# Minibinder variants against a Bacillota SEC-C domain-containing protein

The target was a SEC-C domain-containing protein from Bacillota, or possibly one domain of it. Its site combined helices bearing aromatic and aliphatic side chains with loops carrying charged and polar ones.

Target sequence: MSLHRRWSEWIGGQTDDTFDAFWEEYSSAEERIYRDILQRYPAVPQGILGELAESYGIEPVLYMGFLDGINSSLKEPLPLEKFDEQSEFTLDIDYDVLLFNMHVAAADYLYGLEEWDRVFSADEQEAIYSRYRRSKTVIREPKIGRNDPCPCGSGKKYKKCCGKDA

Starting minibinder, 90 residues: MIEELKEFVAKFREMLDTGRPNIEALAEALELLQFAPPSEADEEIDEAISILEDMLAFPDNTMDAHYAHQLRKLIKTVREIIEILEEAEQ

Folding the sequences together gives this model.
Amino acid sequence: MSLHRRWSEWIGGQTDDTFDAFWEEYSSAEERIYRDILQRYPAVPQGILGELAESYGIEPVLYMGFLDGINSSLKEPLPLEKFDEQSEFTLDIDYDVLLFNMHVAAADYLYGLEEWDRVFSADEQEAIYSRYRRSKTVIREPKIGRNDPCPCGSGKKYKKCCGKDA
Amino acid sequence: MIEELKEFVAKFREMLDTGRPNIEALAEALELLQFAPPSEADEEIDEAISILEDMLAFPDNTMDAHYAHQLRKLIKTVREIIEILEEAEQ
């Protein structure tokens, strides 16, 4: 069974009773890996999958989970279905896309890493967050949602102002 | 609303079990919750809205573990909304 299939079966095998423990293990490993990558900026992460996993003290299948998550933020996606523990690769990260995707994933433990300051200034990080926020707004119908600013100009959310009696 | 939310939980559960997106269910659930009147479930409704907004705005986000986490959180939150609303009707 390929490493990528092992990852997919591990996550797909979780139940309501097991998911929280799985998530703690996955998110903790993910945080350690991203922190290291950001600390070493502008160094390009590279190496052999099994050796990289060992260097973080995690199983190769968990490292594949990290690769699965970052792949959409690489300038050229990796063919992860073909990877095994001996695969050698380079992570050609688009850091703007990566930070944007961390917001999309609601991963505050990742986009809030202090080490982002090595990559982007505070103003640049704020600009990426603002772009994420604008991207969500474009999908909305022209209706006033309960959490939108009230059109009366009070500065309150609609549900706490004009929408209170709606 | 309670019966509609129960139907959405079933649809979200199916999304989780099959791995297939159901954009229509997400959009319909968001519309229902966005226009819900104030209630004892306001905090949980706000949380569900936030998750639904992310999932609808970025339907191609395929960080598998993060997607599974958000969907499970959505299901749990909507179940909490149902419980709160059912108790309020007692």

All structures and outcomes here were computed, and none was tested experimentally. Each candidate was compared with its parent, the best design up to that point.

## L56I

Binder Leu56, in helix 3, only grazed target Ile139. For L56I, the predicted outcome was essentially unchanged affinity, and the parent was kept. Ile56 made no persistent target contact, suggesting that this position contributed little to the interface.

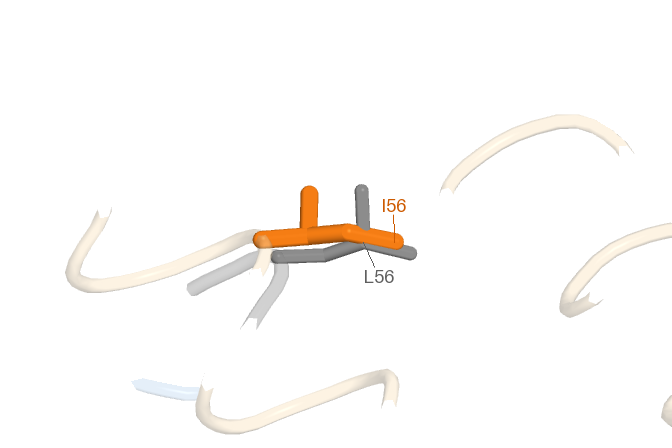
L56I, with the old side chain gray and the new one orange; target residues, blue in the close-ups, were too distant to draw here. Only one of the repeated predictions is pictured each time, with dashes for its possible hydrogen bonds; a bond that most other predictions lack is treated as absent in the text.

## A65F

Binder Ala65, in helix 4, rested against target Trp7 and Tyr26. Set against the parent, the A65F candidate was far inferior in predicted binding and was dropped. Phe65 kept those neighbors and also reached target Ile11, Phe19, Phe22 and Trp23. The ring probably crowded a recess sized for a methyl group, so touching more residues need not mean fitting better.

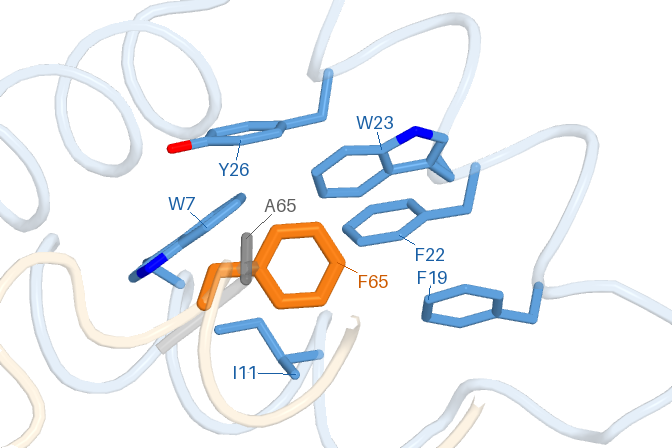
A65F among target Trp7, Ile11, Phe19, Phe22, Trp23 and Tyr26.

## H66M

Binder His66, in helix 4, lay against target Trp23, Glu30, Ala105 and Tyr109, hydrogen-bonding to Glu30 and Tyr109. Following H66M, the modelled complex showed severely impaired binding, and the parent stayed. Met66 still touched Trp23, Ala105 and Tyr109 but made neither hydrogen bond. Nonpolar contact apparently could not replace the polar interactions of the imidazole ring.

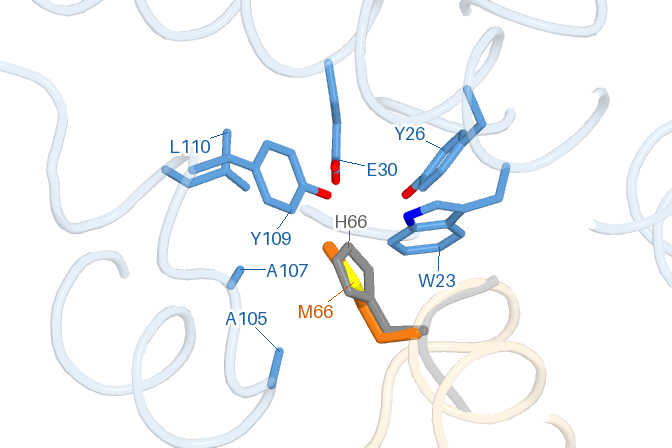
H66M with target residues including Trp23, Glu30, Ala105 and Tyr109.

## H69E

Binder His69, in helix 4, leaned on target Phe19 and Trp23. H69E made predicted binding weaker and was not retained. Glu69 touched the same rings, but a carboxylate is costly to shield from water and probably suited this aromatic surface poorly.

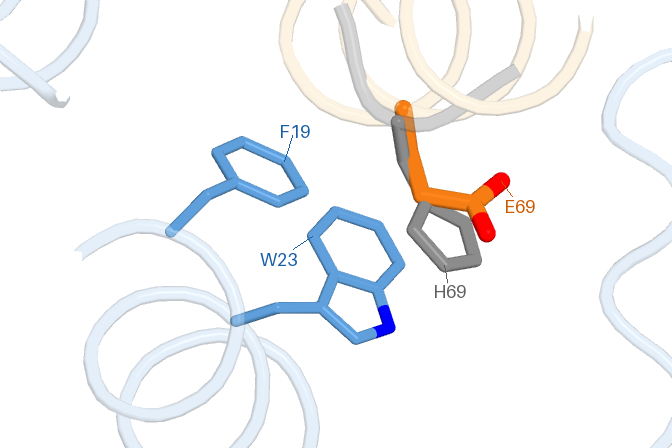
H69E beside target Phe19 and Trp23.

## H69L

H69L put a nonpolar side chain where binder His69 met target Phe19 and Trp23. The predicted outcome was a loss of affinity, so histidine stayed. Leu69 preserved both contacts, which suggested that hydrophobicity alone was insufficient and that histidine's shape or polarity mattered.

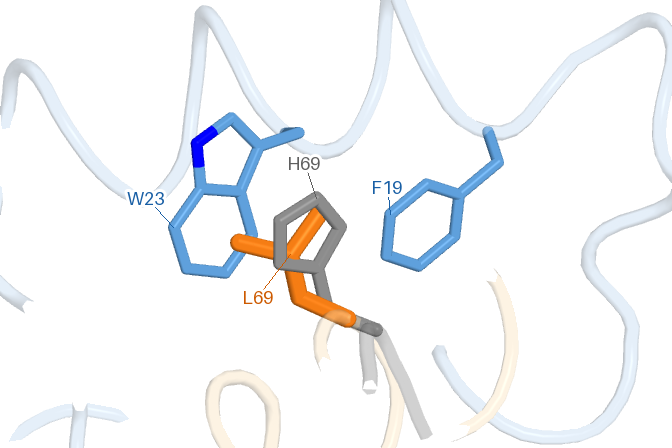
H69L beside target Phe19 and Trp23.

## F35Y

Binder Phe35, in helix 2, lay along Lys143 in a target loop. The F35Y candidate was practically indistinguishable from the parent in computed binding and was not adopted. Tyr35 touched target Lys143, Ile144 and Gly145. This loop seemed to accept either ring, with no evident benefit from the hydroxyl.

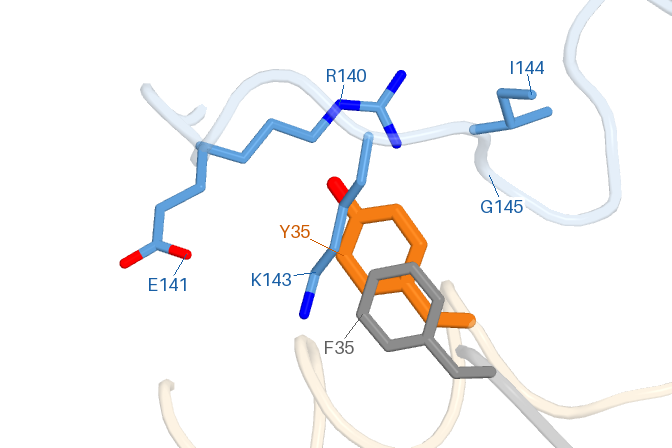
F35Y near target Arg140, Glu141, Lys143, Ile144 and Gly145.

## E31D

Binder Glu31, in helix 2, formed a salt bridge with target Lys143. After E31D, the complex showed about the same predicted binding, leaving the parent in place. The shorter Asp31 had no lasting target contact. The bridge was probably worth little, as is common for ion pairs exposed to water.

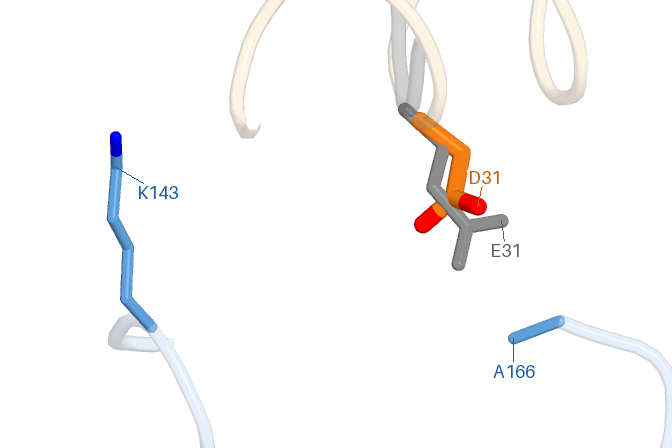
E31D with target Lys143 and Ala166.

## H69Y

H69Y replaced binder His69, against target Phe19 and Trp23, with a larger aromatic residue. The mutation weakened predicted binding and was set aside. Tyr69 kept both neighbors, while the binder loop lost the contacts of Phe58 with target Ser135 and Asn61 with target Val104. Aromatic character alone apparently did not reproduce histidine's fit.

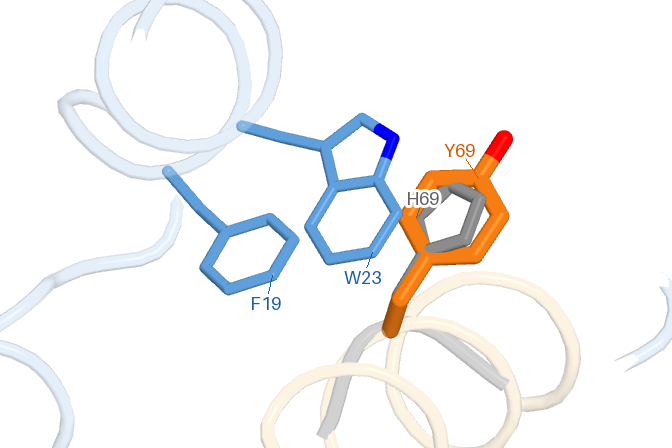
H69Y beside target Phe19 and Trp23.

## E53Q

Binder Glu53, in helix 3, formed salt bridges with target Lys136 and Arg140 and lay against the latter. For E53Q, the predicted outcome was a gain of affinity, and this candidate became the parent.

Gln53 gave up the bridges and rested against Lys136. Neighboring binder Asp54 added close contact with target Tyr132, while contacts with target Val104, Ile139 and Lys143 were lost elsewhere. A neutral amide beside Asp54 may have let helix 3 settle more comfortably, but the contacts did not clearly explain the gain.

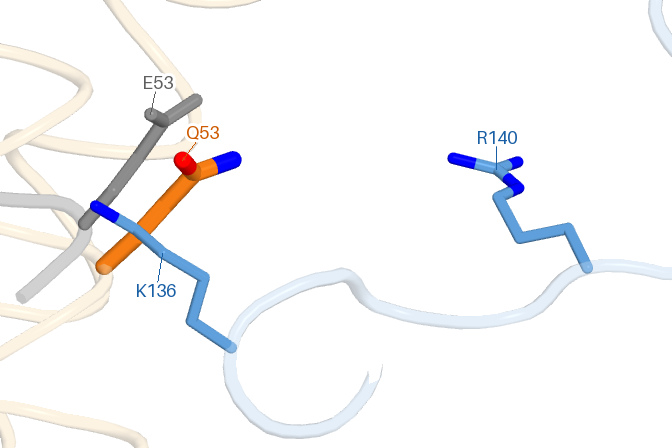
E53Q with target Lys136 and Arg140.

## R72Q

In the E53Q parent, Arg72 of helix 4 hydrogen-bonded to the backbone of target Gln14, formed a salt bridge with Asp16 and touched Phe19. The R72Q candidate was inferior in predicted binding and was discarded. Gln72 kept the Phe19 contact and hydrogen-bonded to Asp16, and the binder shifted, its Arg13 taking up a bond to the Gln14 backbone. These replacements probably did not make up for arginine's charge and reach.

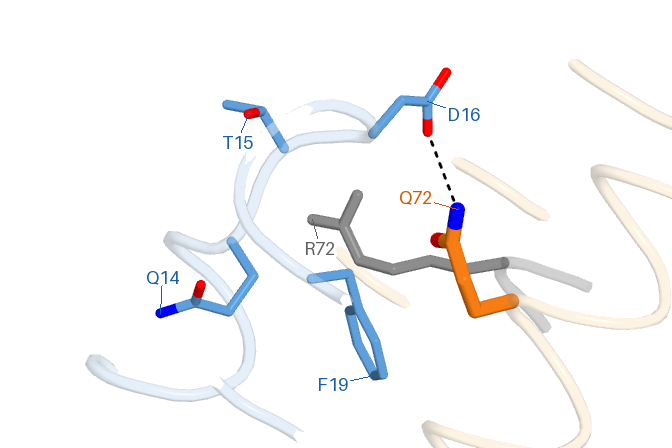
R72Q with target Gln14, Thr15, Asp16 and Phe19.

## H66N

In this parent, binder His66 sat among target Trp23, Tyr26, Glu30, Ala105 and Tyr109, with a hydrogen bond to Glu30. Following H66N, the modelled complex showed impaired binding, and histidine was kept. The binder moved, and Asn66 touched only Ala105. Taken with H66M, this suggested that the pocket required both enough bulk to fill it and a polar group able to reach Glu30.

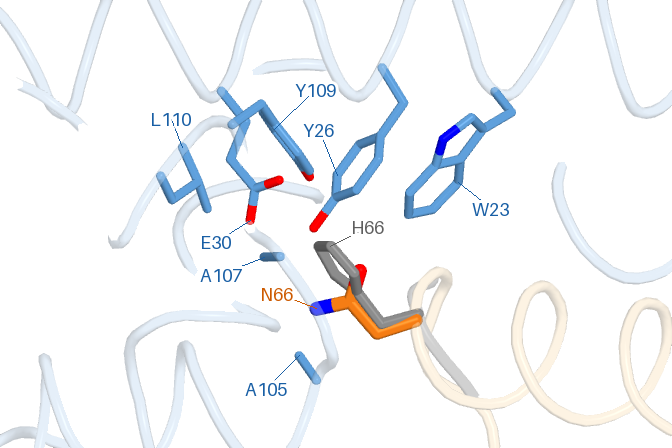
H66N with target residues including Trp23, Tyr26, Glu30, Ala105 and Tyr109.

## D64N

Binder Asp64, in the loop before helix 4, sat near the like charge of target Asp68. D64N made predicted binding weaker and was not carried forward. Asn64 touched Asp68 and hydrogen-bonded to it, so the contacts did not account for the loss. Aspartate may have helped the binder's own structure, since it often stabilizes the start of a helix.

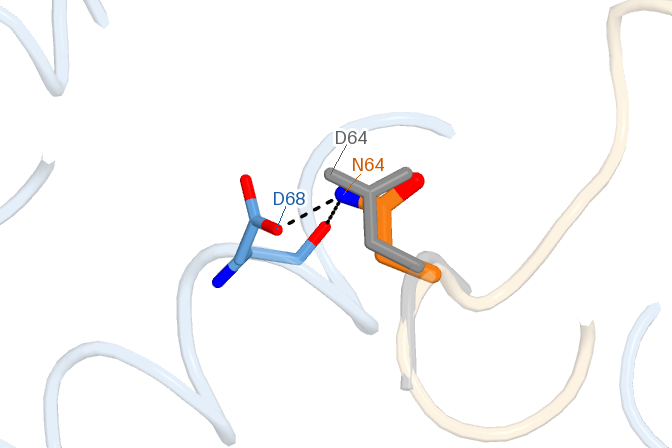
D64N beside target Asp68.

## A68Y

Binder Ala68, in helix 4, scarcely reached target Ile11 and Phe19. The prediction for A68Y was a gain of affinity, making E53Q/A68Y the parent. Tyr68 lay against target Ile11, Gly12 and Phe19. The binder also shifted, bringing its Phe35 against target Lys143, Ile144 and Gly145. The tyrosine ring probably covered a nonpolar patch that alanine had left open.

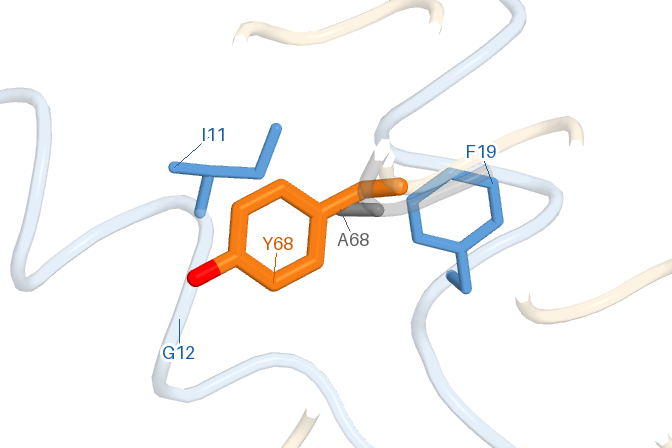
A68Y with target Ile11, Gly12 and Phe19.

## Y68T

Y68T exchanged binder Tyr68, which spanned target Ile11, Gly12 and Phe19, for a small branched residue. Compared with the parent, this candidate was inferior in computed binding, so tyrosine stayed. Thr68 reached only Ile11, supporting the inference that broad coverage of this patch mattered.

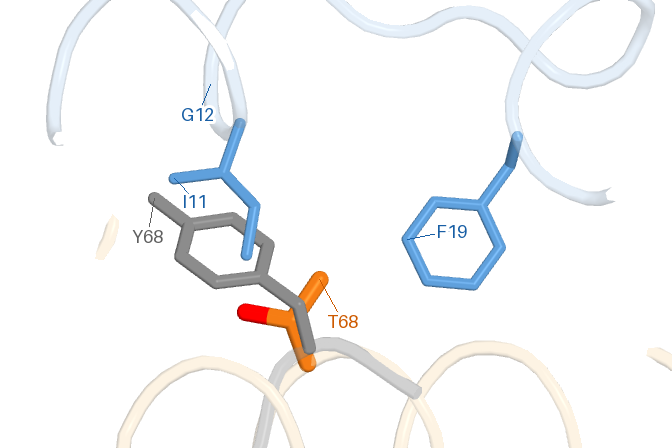
Y68T with target Ile11, Gly12 and Phe19.

## D64S

In the E53Q/A68Y parent, loop residue Asp64 touched target Asp68 and Gly69. With D64S, the complex showed poorer predicted binding, and the parent was retained. Ser64 hydrogen-bonded to Asp68 but no longer touched Gly69. Both neutral replacements had gained that bond and still fared worse, hinting at a role for the carboxylate that the contacts did not reveal.

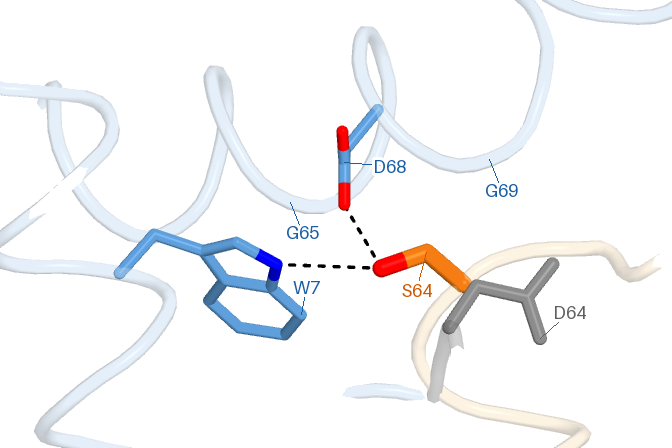
D64S near target Trp7, Gly65, Asp68 and Gly69.

## H69V

Binder His69 still rested on target Phe19 and Trp23. H69V made predicted binding much weaker and was rejected. Val69 touched both rings, as had every replacement there, so contact alone did not explain the result. Valine probably lacked histidine's particular shape and polarity, and its β-branching may also have destabilized helix 4.

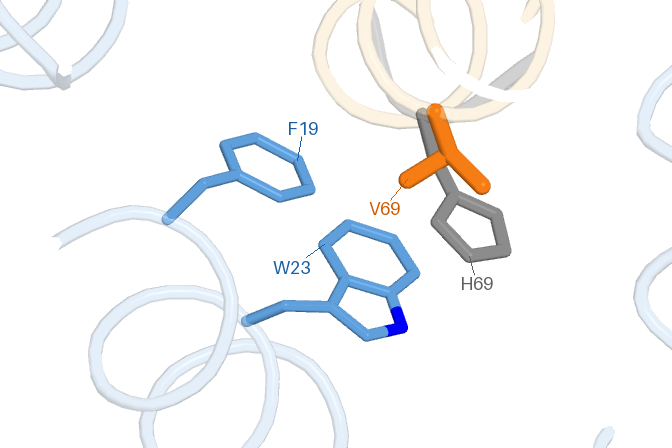
H69V beside target Phe19 and Trp23.

## E53Q/A68Y

The best design overall carried E53Q/A68Y. Its predicted binding was far better than that of the starting design, and its interface was modelled with confidence.

Final sequence: MIEELKEFVAKFREMLDTGRPNIEALAEALELLQFAPPSEADEEIDEAISILQDMLAFPDNTMDAHYYHQLRKLIKTVREIIEILEEAEQ

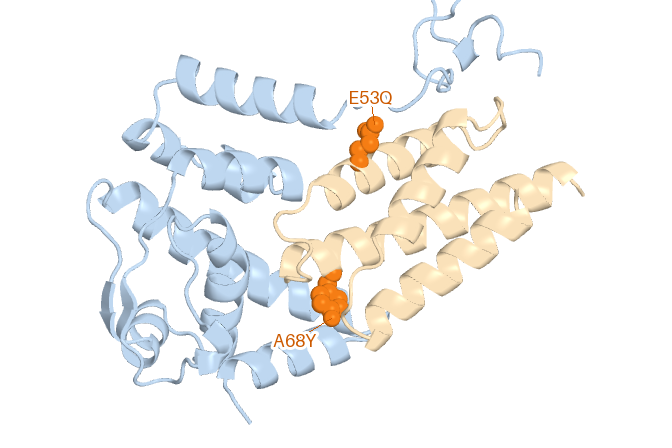
The whole complex, with the target pale blue, the binder pale orange and the E53Q/A68Y side chains as orange spheres.

## What the target wanted from a binder

The predictions favored a helix 4 closely matched to the target's aromatic surface. On the binder, that meant small Ala65 against target Trp7 and Tyr26, His66 bonded to target Glu30 and Tyr109, broad Tyr68 over target Ile11, Gly12 and Phe19, and His69 against target Phe19 and Trp23. Binder Asp64 was preferred just before the helix, and Arg72 supplied a long, positive side chain for target Asp16.

In binder helix 3, neutral Gln53 was favored over glutamate beside target Lys136. Binder positions 31, 35 and 56 each tolerated the conservative mutation tried. Other modelled interactions, including the salt bridges from binder Asp42, Asp46 and Asp54 to target Arg146, Lys159 and Lys136 respectively, went untested.

The predictions argued against a bulky ring at binder position 65, a small side chain at 68, removing the charge at 64 or 72, and replacing His66 or His69, even where the substitute touched the same target residues.